# Designing a nanobody against a DUF6922 domain-containing protein

The target is a bacterial DUF6922 domain-containing protein: MSAKLPLDLKRYFWDVDFKDLDLRTDAYFILKRIIDRGNTPALKWALSQYSADQIKELVLNSRDLSRKTANFWTKLFALDPKQVPCLVKPYSRIPFGVSPN

Starting nanobody, numbered sequentially along the chain: QVQLQESGGGLVQAGGSLRLSCATSTHISRNFLVAWFRQAPGKEREFVAVLFVGNGSTDYANSVKNRFTISRDNAKNTVYLQMNSLKPEDTAVYYCAAVSLDDLDLDRDDYLNWGQGTQVTVSS

In silico complex, binder last:
Amino acid sequence: MSAKLPLDLKRYFWDVDFKDLDLRTDAYFILKRIIDRGNTPALKWALSQYSADQIKELVLNSRDLSRKTANFWTKLFALDPKQVPCLVKPYSRIPFGVSPN
Amino acid sequence: QVQLQESGGGLVQAGGSLRLSCATSTHISRNFLVAWFRQAPGKEREFVAVLFVGNGSTDYANSVKNRFTISRDNAKNTVYLQMNSLKPEDTAVYYCAAVSLDDLDLDRDDYLNWGQGTQVTVSS
Repeated sequence: MSAKLPLDLKRYFWDVDFKDLDLRTDAYFILKRIIDRGNTPALKWALSQYSADQIKELVLNSRDLSRKTANFWTKLFALDPKQVPCLVKPYSRIPFGVSPN
Repeated sequence: QVQLQESGGGLVQAGGSLRLSCATSTHISRNFLVAWFRQAPGKEREFVAVLFVGNGSTDYANSVKNRFTISRDNAKNTVYLQMNSLKPEDTAVYYCAAVSLDDLDLDRDDYLNWGQGTQVTVSS
């Protein structure tokens, strides 16, 4: 496996120097960005690269996922939504979204 | 949509073992997540285990770690849940579920395709 991200993922990392991303040390940043904003090929790459446990930990601890993304993984892992920061009311100053449908 | 059928449930003595099977109607490719859940009477459905088919990564609920193992037979369209050191609190209907990564953004009504369930009863 390559230690660097495939070049076609560059579009998702506009706010950093893409060539400096490291698959290991930047794992949660990369995973967070891709599961929240990536297309289907990007998601398949991320799930080939990272583990189920890393996604679960991200969902349980991140305050920076869209509510749609957080809800999907919460349902998949059957997590308690009250323990998922992006789904909790009141959650910081970010409005809680409507139910996905 | 893939159809799923669980088998292998039954009555077993505490401390015993069972292996559940989840047969699928089509080949489960690298694009799939396959999971086991369980539900005891009067309780909410509980996550048991998940397999990311693409990289072989697995995760387990804390209550079953080191006792249960999810796996796949590469030659068959079958996912297994090996359950060892069974306890009465493992008594439940066990369900397998799957989702294709190709369908994640398009399936607004059902993220998972579910089997019909198989009963596991652990006597003390």

Both the structures and the binding outcomes described here come from modeling, not measurement.

## Design 1

Asn31→Tyr in CDR1 and Tyr111→Phe in CDR3 leave predicted binding about the same. Tyr31 loses asparagine's contact with target Lys44, while Phe111 still rests against target Phe72 and Lys75. The binder shifts, trading some contacts for others, and the starting nanobody remains the parent sequence.

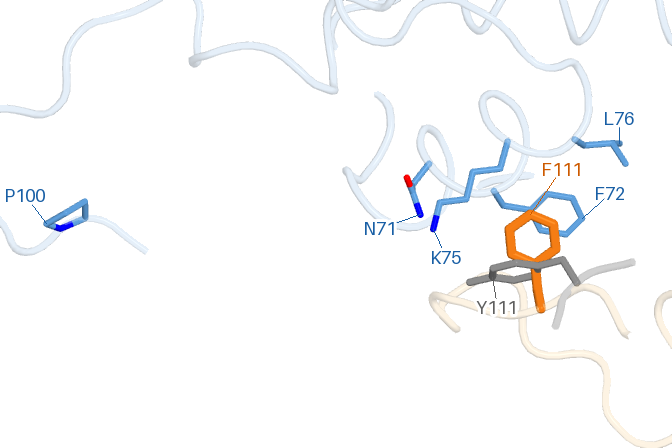
Tyr111→Phe near target Phe72 and Lys75, with the old side chain gray, the new one orange and target residues blue. Only one of the repeated predictions is pictured each time, with dashes for its possible hydrogen bonds; the text goes by what most predictions agree on, which may be fewer bonds.

## Design 2

Asn55→Ala in CDR2 with Asp102→Leu in CDR3 is predicted to weaken binding. In the parent sequence, Asn55 hydrogen-bonds to the backbone of target Leu47 and Tyr50, and Asp102 forms a salt bridge with target Lys44. Neither nonpolar side chain can make such bonds, and no reliable complex emerges. Either loss could be responsible, and both mutations are dropped.

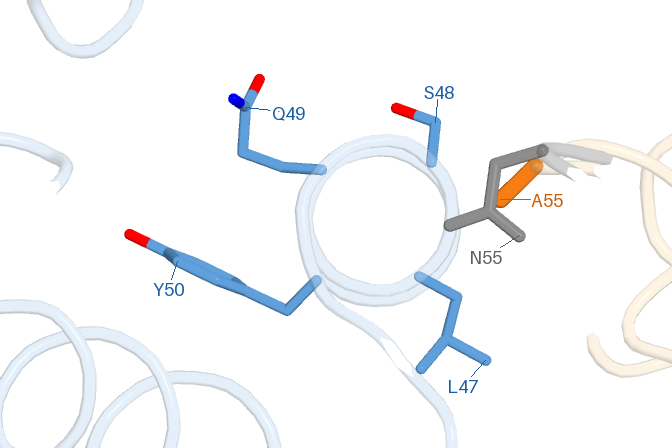
Asn55→Ala, overlaid on the earlier pose, near target Leu47, Ser48 and Tyr50.

## Design 3

Leu106→Phe and Asp107→Gly, both in CDR3, are predicted to improve binding. Neither original residue contacts the target consistently. Phe106 now lies against target Leu43, Lys68, Thr69 and Phe72, while Gly107 only grazes Lys68. The broad ring probably buries surface that leucine leaves uncovered, although the pair is tested together. This becomes the parent sequence.

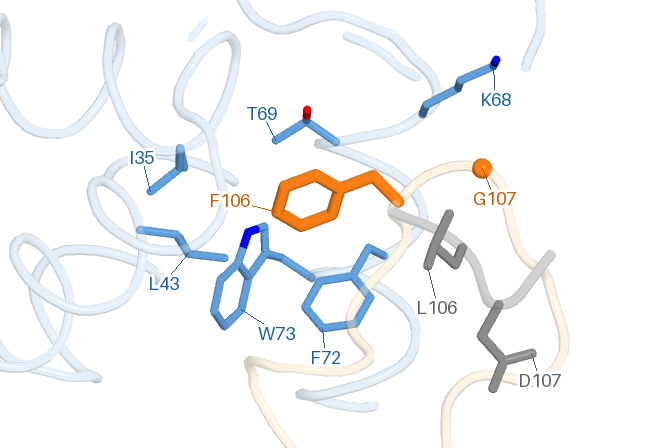
Leu106→Phe and Asp107→Gly near target Leu43, Lys68, Thr69 and Phe72, with the old binder overlaid on the new pose.

## Design 4

Asp59→Ser in CDR2 gives a better predicted binder. Aspartate forms a salt bridge with target Lys56 but sits close to the like-charged target Asp53. Neutral serine hydrogen-bonds to both and touches target Ala52, and the backbone of binder Tyr60 gains a hydrogen bond to Lys56. Relieving the repulsion appears to outweigh losing the salt bridge. Ser59 is carried forward.

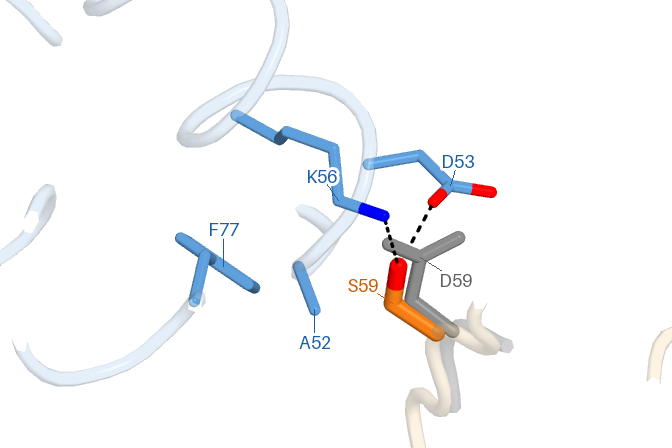
Asp59→Ser near target Ala52, Asp53 and Lys56.

## Design 5

Ser59→Met together with Leu101→Phe in CDR3 is predicted to impair binding. Methionine packs against target Ala52, Lys56 and Phe77 but gives up serine's hydrogen bonds. Phe101 keeps target Lys44 and exchanges Leu47 for Thr40. The binder shifts, losing its Tyr60 hydrogen bond and Asp102 salt bridge, so the added bulk seems to cost polar contacts. The parent sequence stands.

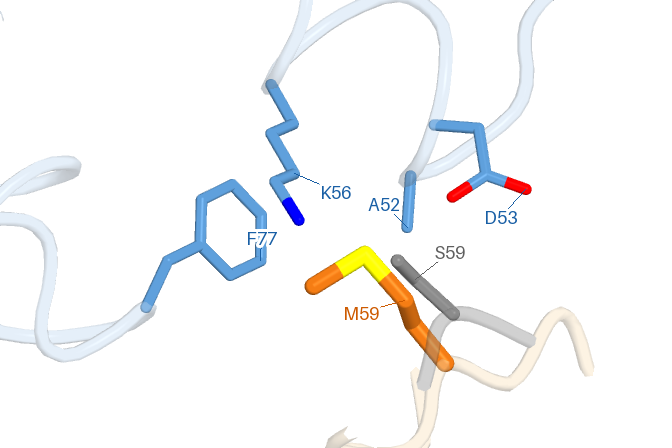
Ser59→Met near target Ala52, Asp53, Lys56 and Phe77.

## Design 6

With Ile28→Leu in CDR1 and Phe106→Leu, the design is a poorer predicted binder and is set aside. Position 28 has no lasting target contact either way. Phe106 covers target Lys68, Thr69, Phe72 and Trp73 in the parent sequence, whereas leucine reaches only Lys68 and Phe72. This supports the inference that the patch favors a ring.

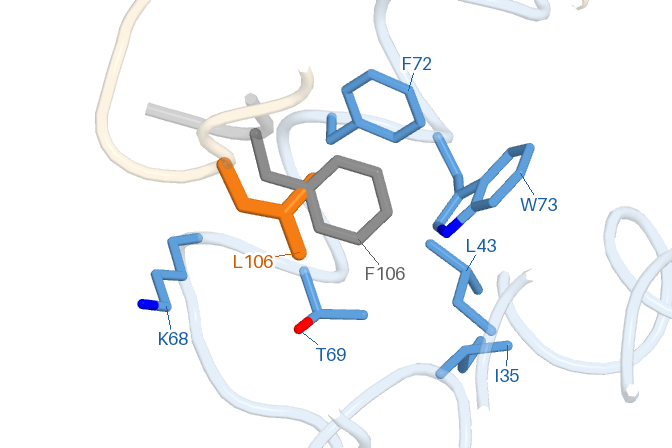
Phe106→Leu near target Lys68, Thr69, Phe72 and Trp73.

## Design 7

Phe52→Tyr in CDR2 and Asp109→Leu in CDR3 are predicted to diminish binding sharply. Phe52 nestles among target Leu47, Ser51, Ala52, Ile55 and Trp73, a largely nonpolar site that may not accommodate a hydroxyl. Leu109 also cannot replace aspartate's salt bridge with target Lys75. The model finds no convincing placement, and neither mutation is kept.

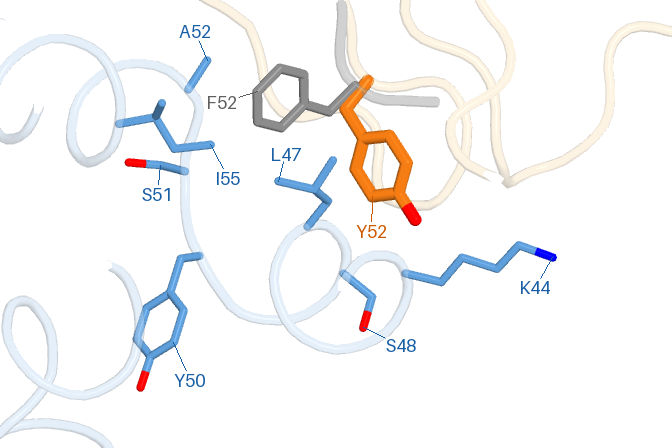
Phe52→Tyr, overlaid on the earlier pose, near target Leu47, Ser51, Ala52 and Ile55.

## Design 8

Pairing Phe52→Tyr with Tyr111→Ser gives a much poorer predicted binder, again without a dependable pose. Serine removes a ring that packs against target Phe72 and hydrogen-bonds to its backbone. Two large setbacks now share Tyr52, which casts suspicion on it, though each includes another plausible cause. The parent sequence is retained.

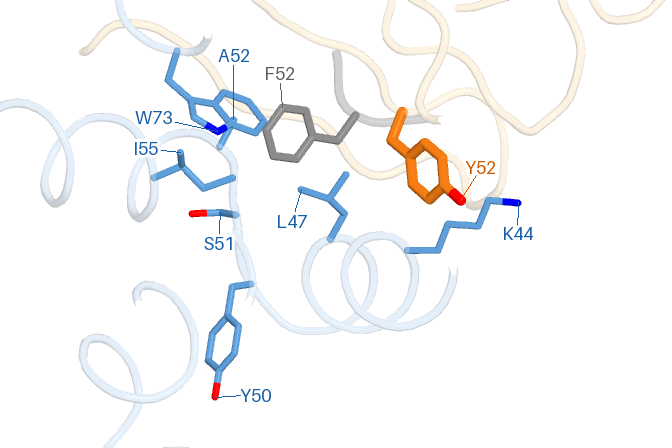
Phe52→Tyr near target Leu47, Ala52, Ile55 and Trp73.

## Design 9

Val50→Leu in CDR2 and Gly107→Asp are predicted to strengthen binding. Valine only brushes target Ala52, Leu76 and Phe77, while the longer leucine settles against the last two. The restored Asp107 now forms a salt bridge with target Lys68, which it lacks in the starting design. Either contact may contribute, and both mutations enter the parent sequence.

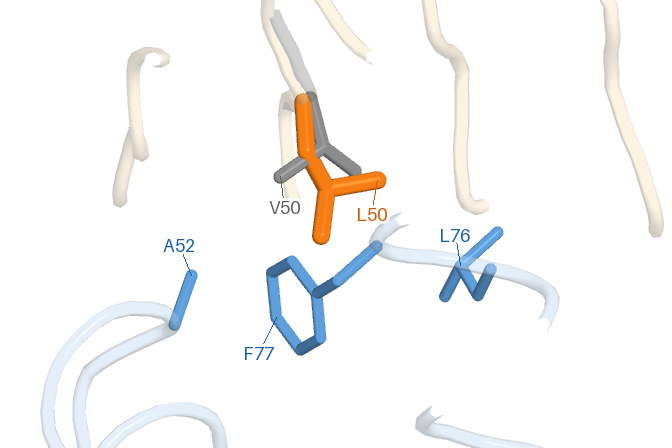
Val50→Leu near target Ala52, Leu76 and Phe77.

## Design 10

Leu101→Thr with Asp107→Phe makes little difference to predicted binding. Threonine gives up packing against target Lys44 and Leu47, and Phe107 trades the Lys68 salt bridge for target Leu43, Phe72 and Trp73. As the pose shifts, binder Phe32 gains contacts and binder Asp102 loses its salt bridge. Gains and losses apparently cancel, and the parent sequence stays.

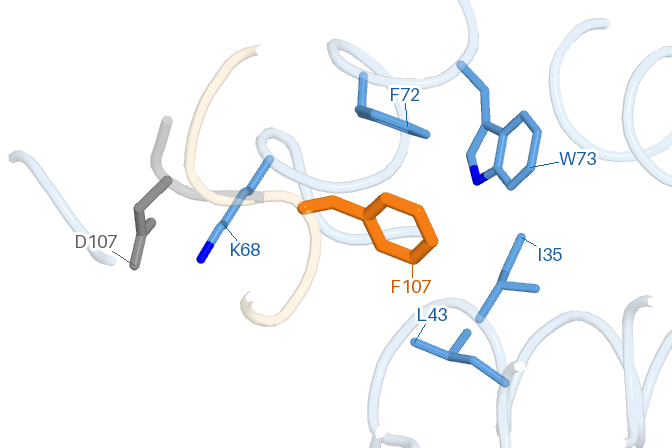
Asp107→Phe near target Leu43, Lys68, Phe72 and Trp73, with the old binder overlaid on the new pose.

## Design 11

Leu33→Gln in CDR1 and Phe52→Leu are predicted to impair binding severely. Gln33 packs against target Leu47, which leucine only skims. Leu52, however, touches just target Ala52, losing Leu47, Ser51, Ile55 and Trp73. An underfilled site is the likelier explanation, though glutamine may share the blame. Both mutations are discarded.

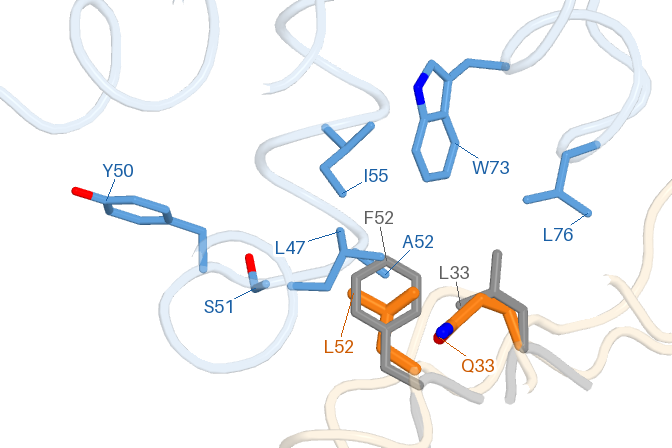
Phe52→Leu and Leu33→Gln near target Leu47, Ala52, Ile55 and Trp73.

## Design 12

The CDR2 pair Ser57→Lys and Ser59→Asn is far inferior by the score and is not adopted. Ser57 touches target Ser51 and hydrogen-bonds to the Ala52 backbone, whereas lysine engages target Ser48 instead. Asn59 loses the bond to target Asp53, and binder Asn55 loses hydrogen bonds to the target backbone. Larger side chains may disturb this closely fitted loop.

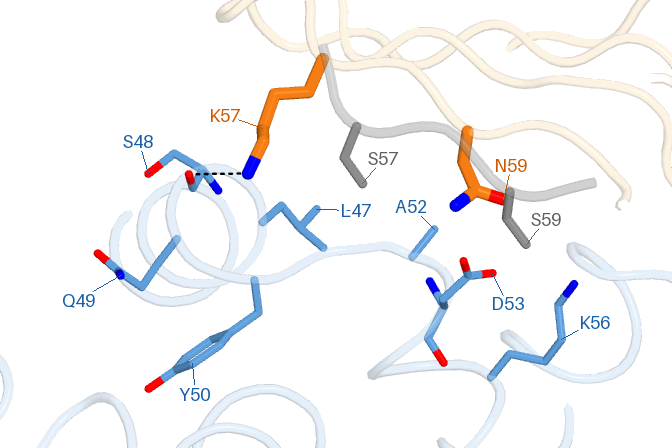
Ser57→Lys and Ser59→Asn near target Ser48, Ala52 and Asp53.

## Design 13

Leu33→Arg with Phe106→Met is predicted to weaken binding greatly. Arginine puts a charge where leucine lightly meets target Leu47, Trp73 and Leu76, and methionine removes the ring from target Lys68, Thr69 and Phe72. Either could be costly, but no trustworthy pose is available to tell. The parent sequence is unchanged.

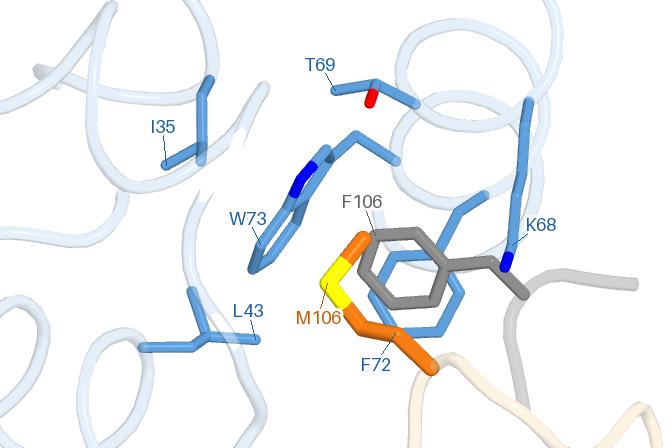
Phe106→Met near target Lys68, Thr69 and Phe72.

## Design 14

Asn31→Asp and Gly54→Ile, in CDR1 and CDR2, are predicted to boost binding. Asp31 keeps asparagine's packing against target Lys44 and adds a salt bridge. Where glycine makes no regular contact, Ile54 covers target Lys44, Leu47 and Ser48. Together these gains seem to outweigh a lost hydrogen bond from binder Asn55 to the Ser48 backbone. This is the new parent sequence.

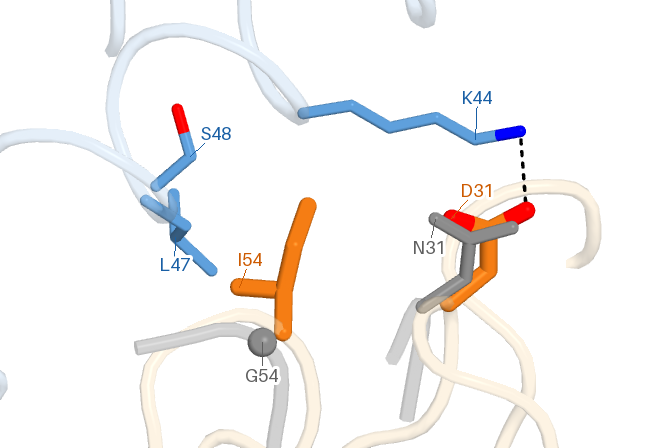
Asn31→Asp and Gly54→Ile near target Lys44, Leu47 and Ser48.

## Design 15

Ser57→Gly alone yields a much poorer predicted binder. The contact with target Ser51 and the hydrogen bond to the Ala52 backbone disappear. The pose shifts, separating binder Phe52 from target Ile55 and binder Ser59 from target Asp53. Serine thus appears to position the surrounding loop, and it stays.

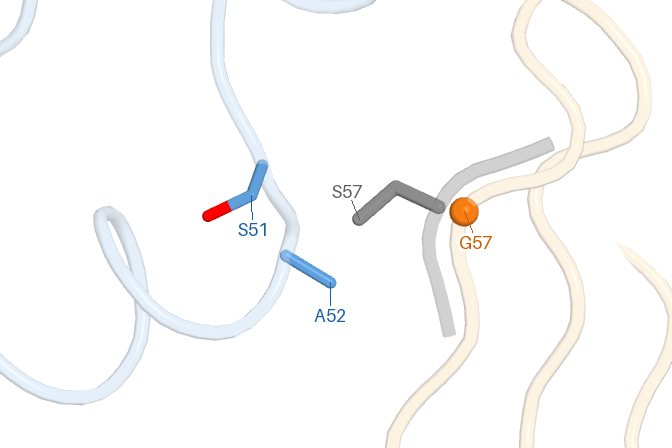
Ser57→Gly near target Ser51 and Ala52.

## Design 16

Leu33→Ala and Phe106→Tyr are predicted to diminish binding. Alanine loses light contacts with target Leu47 and Leu76. Tyr106 preserves the ring's packing and adds hydrogen bonds to target Trp73 and the Ile35 backbone. The contacts do not clearly explain the decline, though burying a hydroxyl or shrinking position 33 could carry a cost. Neither mutation is kept.

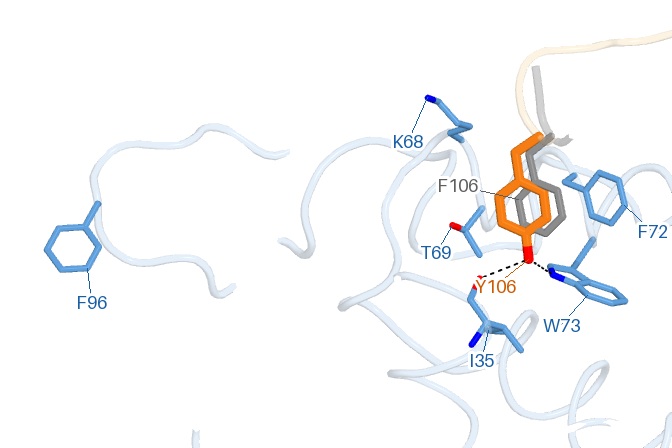
Phe106→Tyr near target Ile35, Phe72 and Trp73.

## Design 17

Leu33→Ile leaves predicted binding essentially unchanged. Isoleucine sits more firmly against target Leu76 but leaves Leu47, and binder Tyr111 gains a hydrogen bond to the Leu76 backbone. The position seems to accept either isomer, and Leu33 remains.

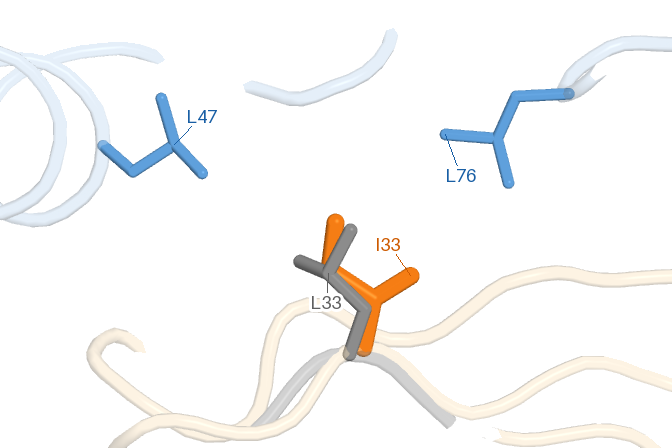
Leu33→Ile near target Leu47 and Leu76.

## What the target wants from a binder

Design 14 is the best overall, carrying Asn31→Asp, Val50→Leu, Gly54→Ile, Asp59→Ser and Leu106→Phe. It is a far better predicted binder than the starting nanobody, with a moderately confident modeled interface.

Final sequence: QVQLQESGGGLVQAGGSLRLSCATSTHISRDFLVAWFRQAPGKEREFVALLFVINGSTSYANSVKNRFTISRDNAKNTVYLQMNSLKPEDTAVYYCAAVSLDDLDFDRDDYLNWGQGTQVTVSS

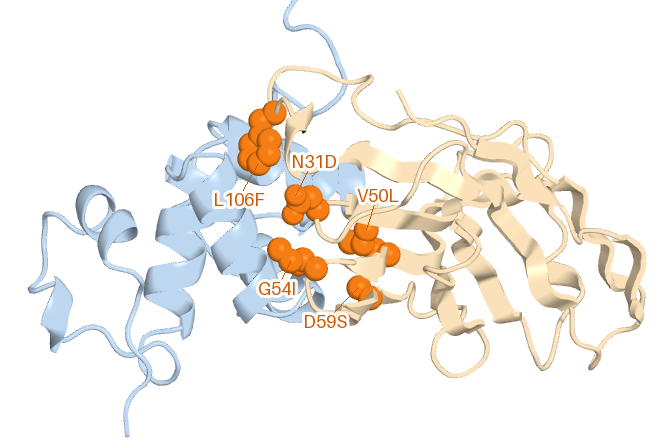
The final complex, with the target pale blue, the binder pale orange and side chains that differ from the start as orange spheres.

The predictions favor nonpolar coverage of the target's helices. Binder Phe52 fills the site around target Leu47, Ile55 and Trp73, and binder Phe106 lies against target Thr69 and Phe72. Aliphatic side chains suit binder positions 50, facing target Leu76 and Phe77, and 54 and 101, facing target Lys44 and Leu47.

They also favor well-matched polar groups. Binder Asp31 and Asp102 pair with target Lys44, and binder Asp107 with target Lys68. In CDR2, Asn55 and Ser57 bond to the target backbone, while small, neutral Ser59 suits the opposite charges of target Asp53 and Lys56.

The best-supported things to avoid, each tested alone, are glycine at binder position 57 and aspartate at 59. Paired mutations also argue, less directly, against replacing Phe52 or Phe106, even with tyrosine, against bulkier residues at 57 and 59, and against polar or very small residues at 33.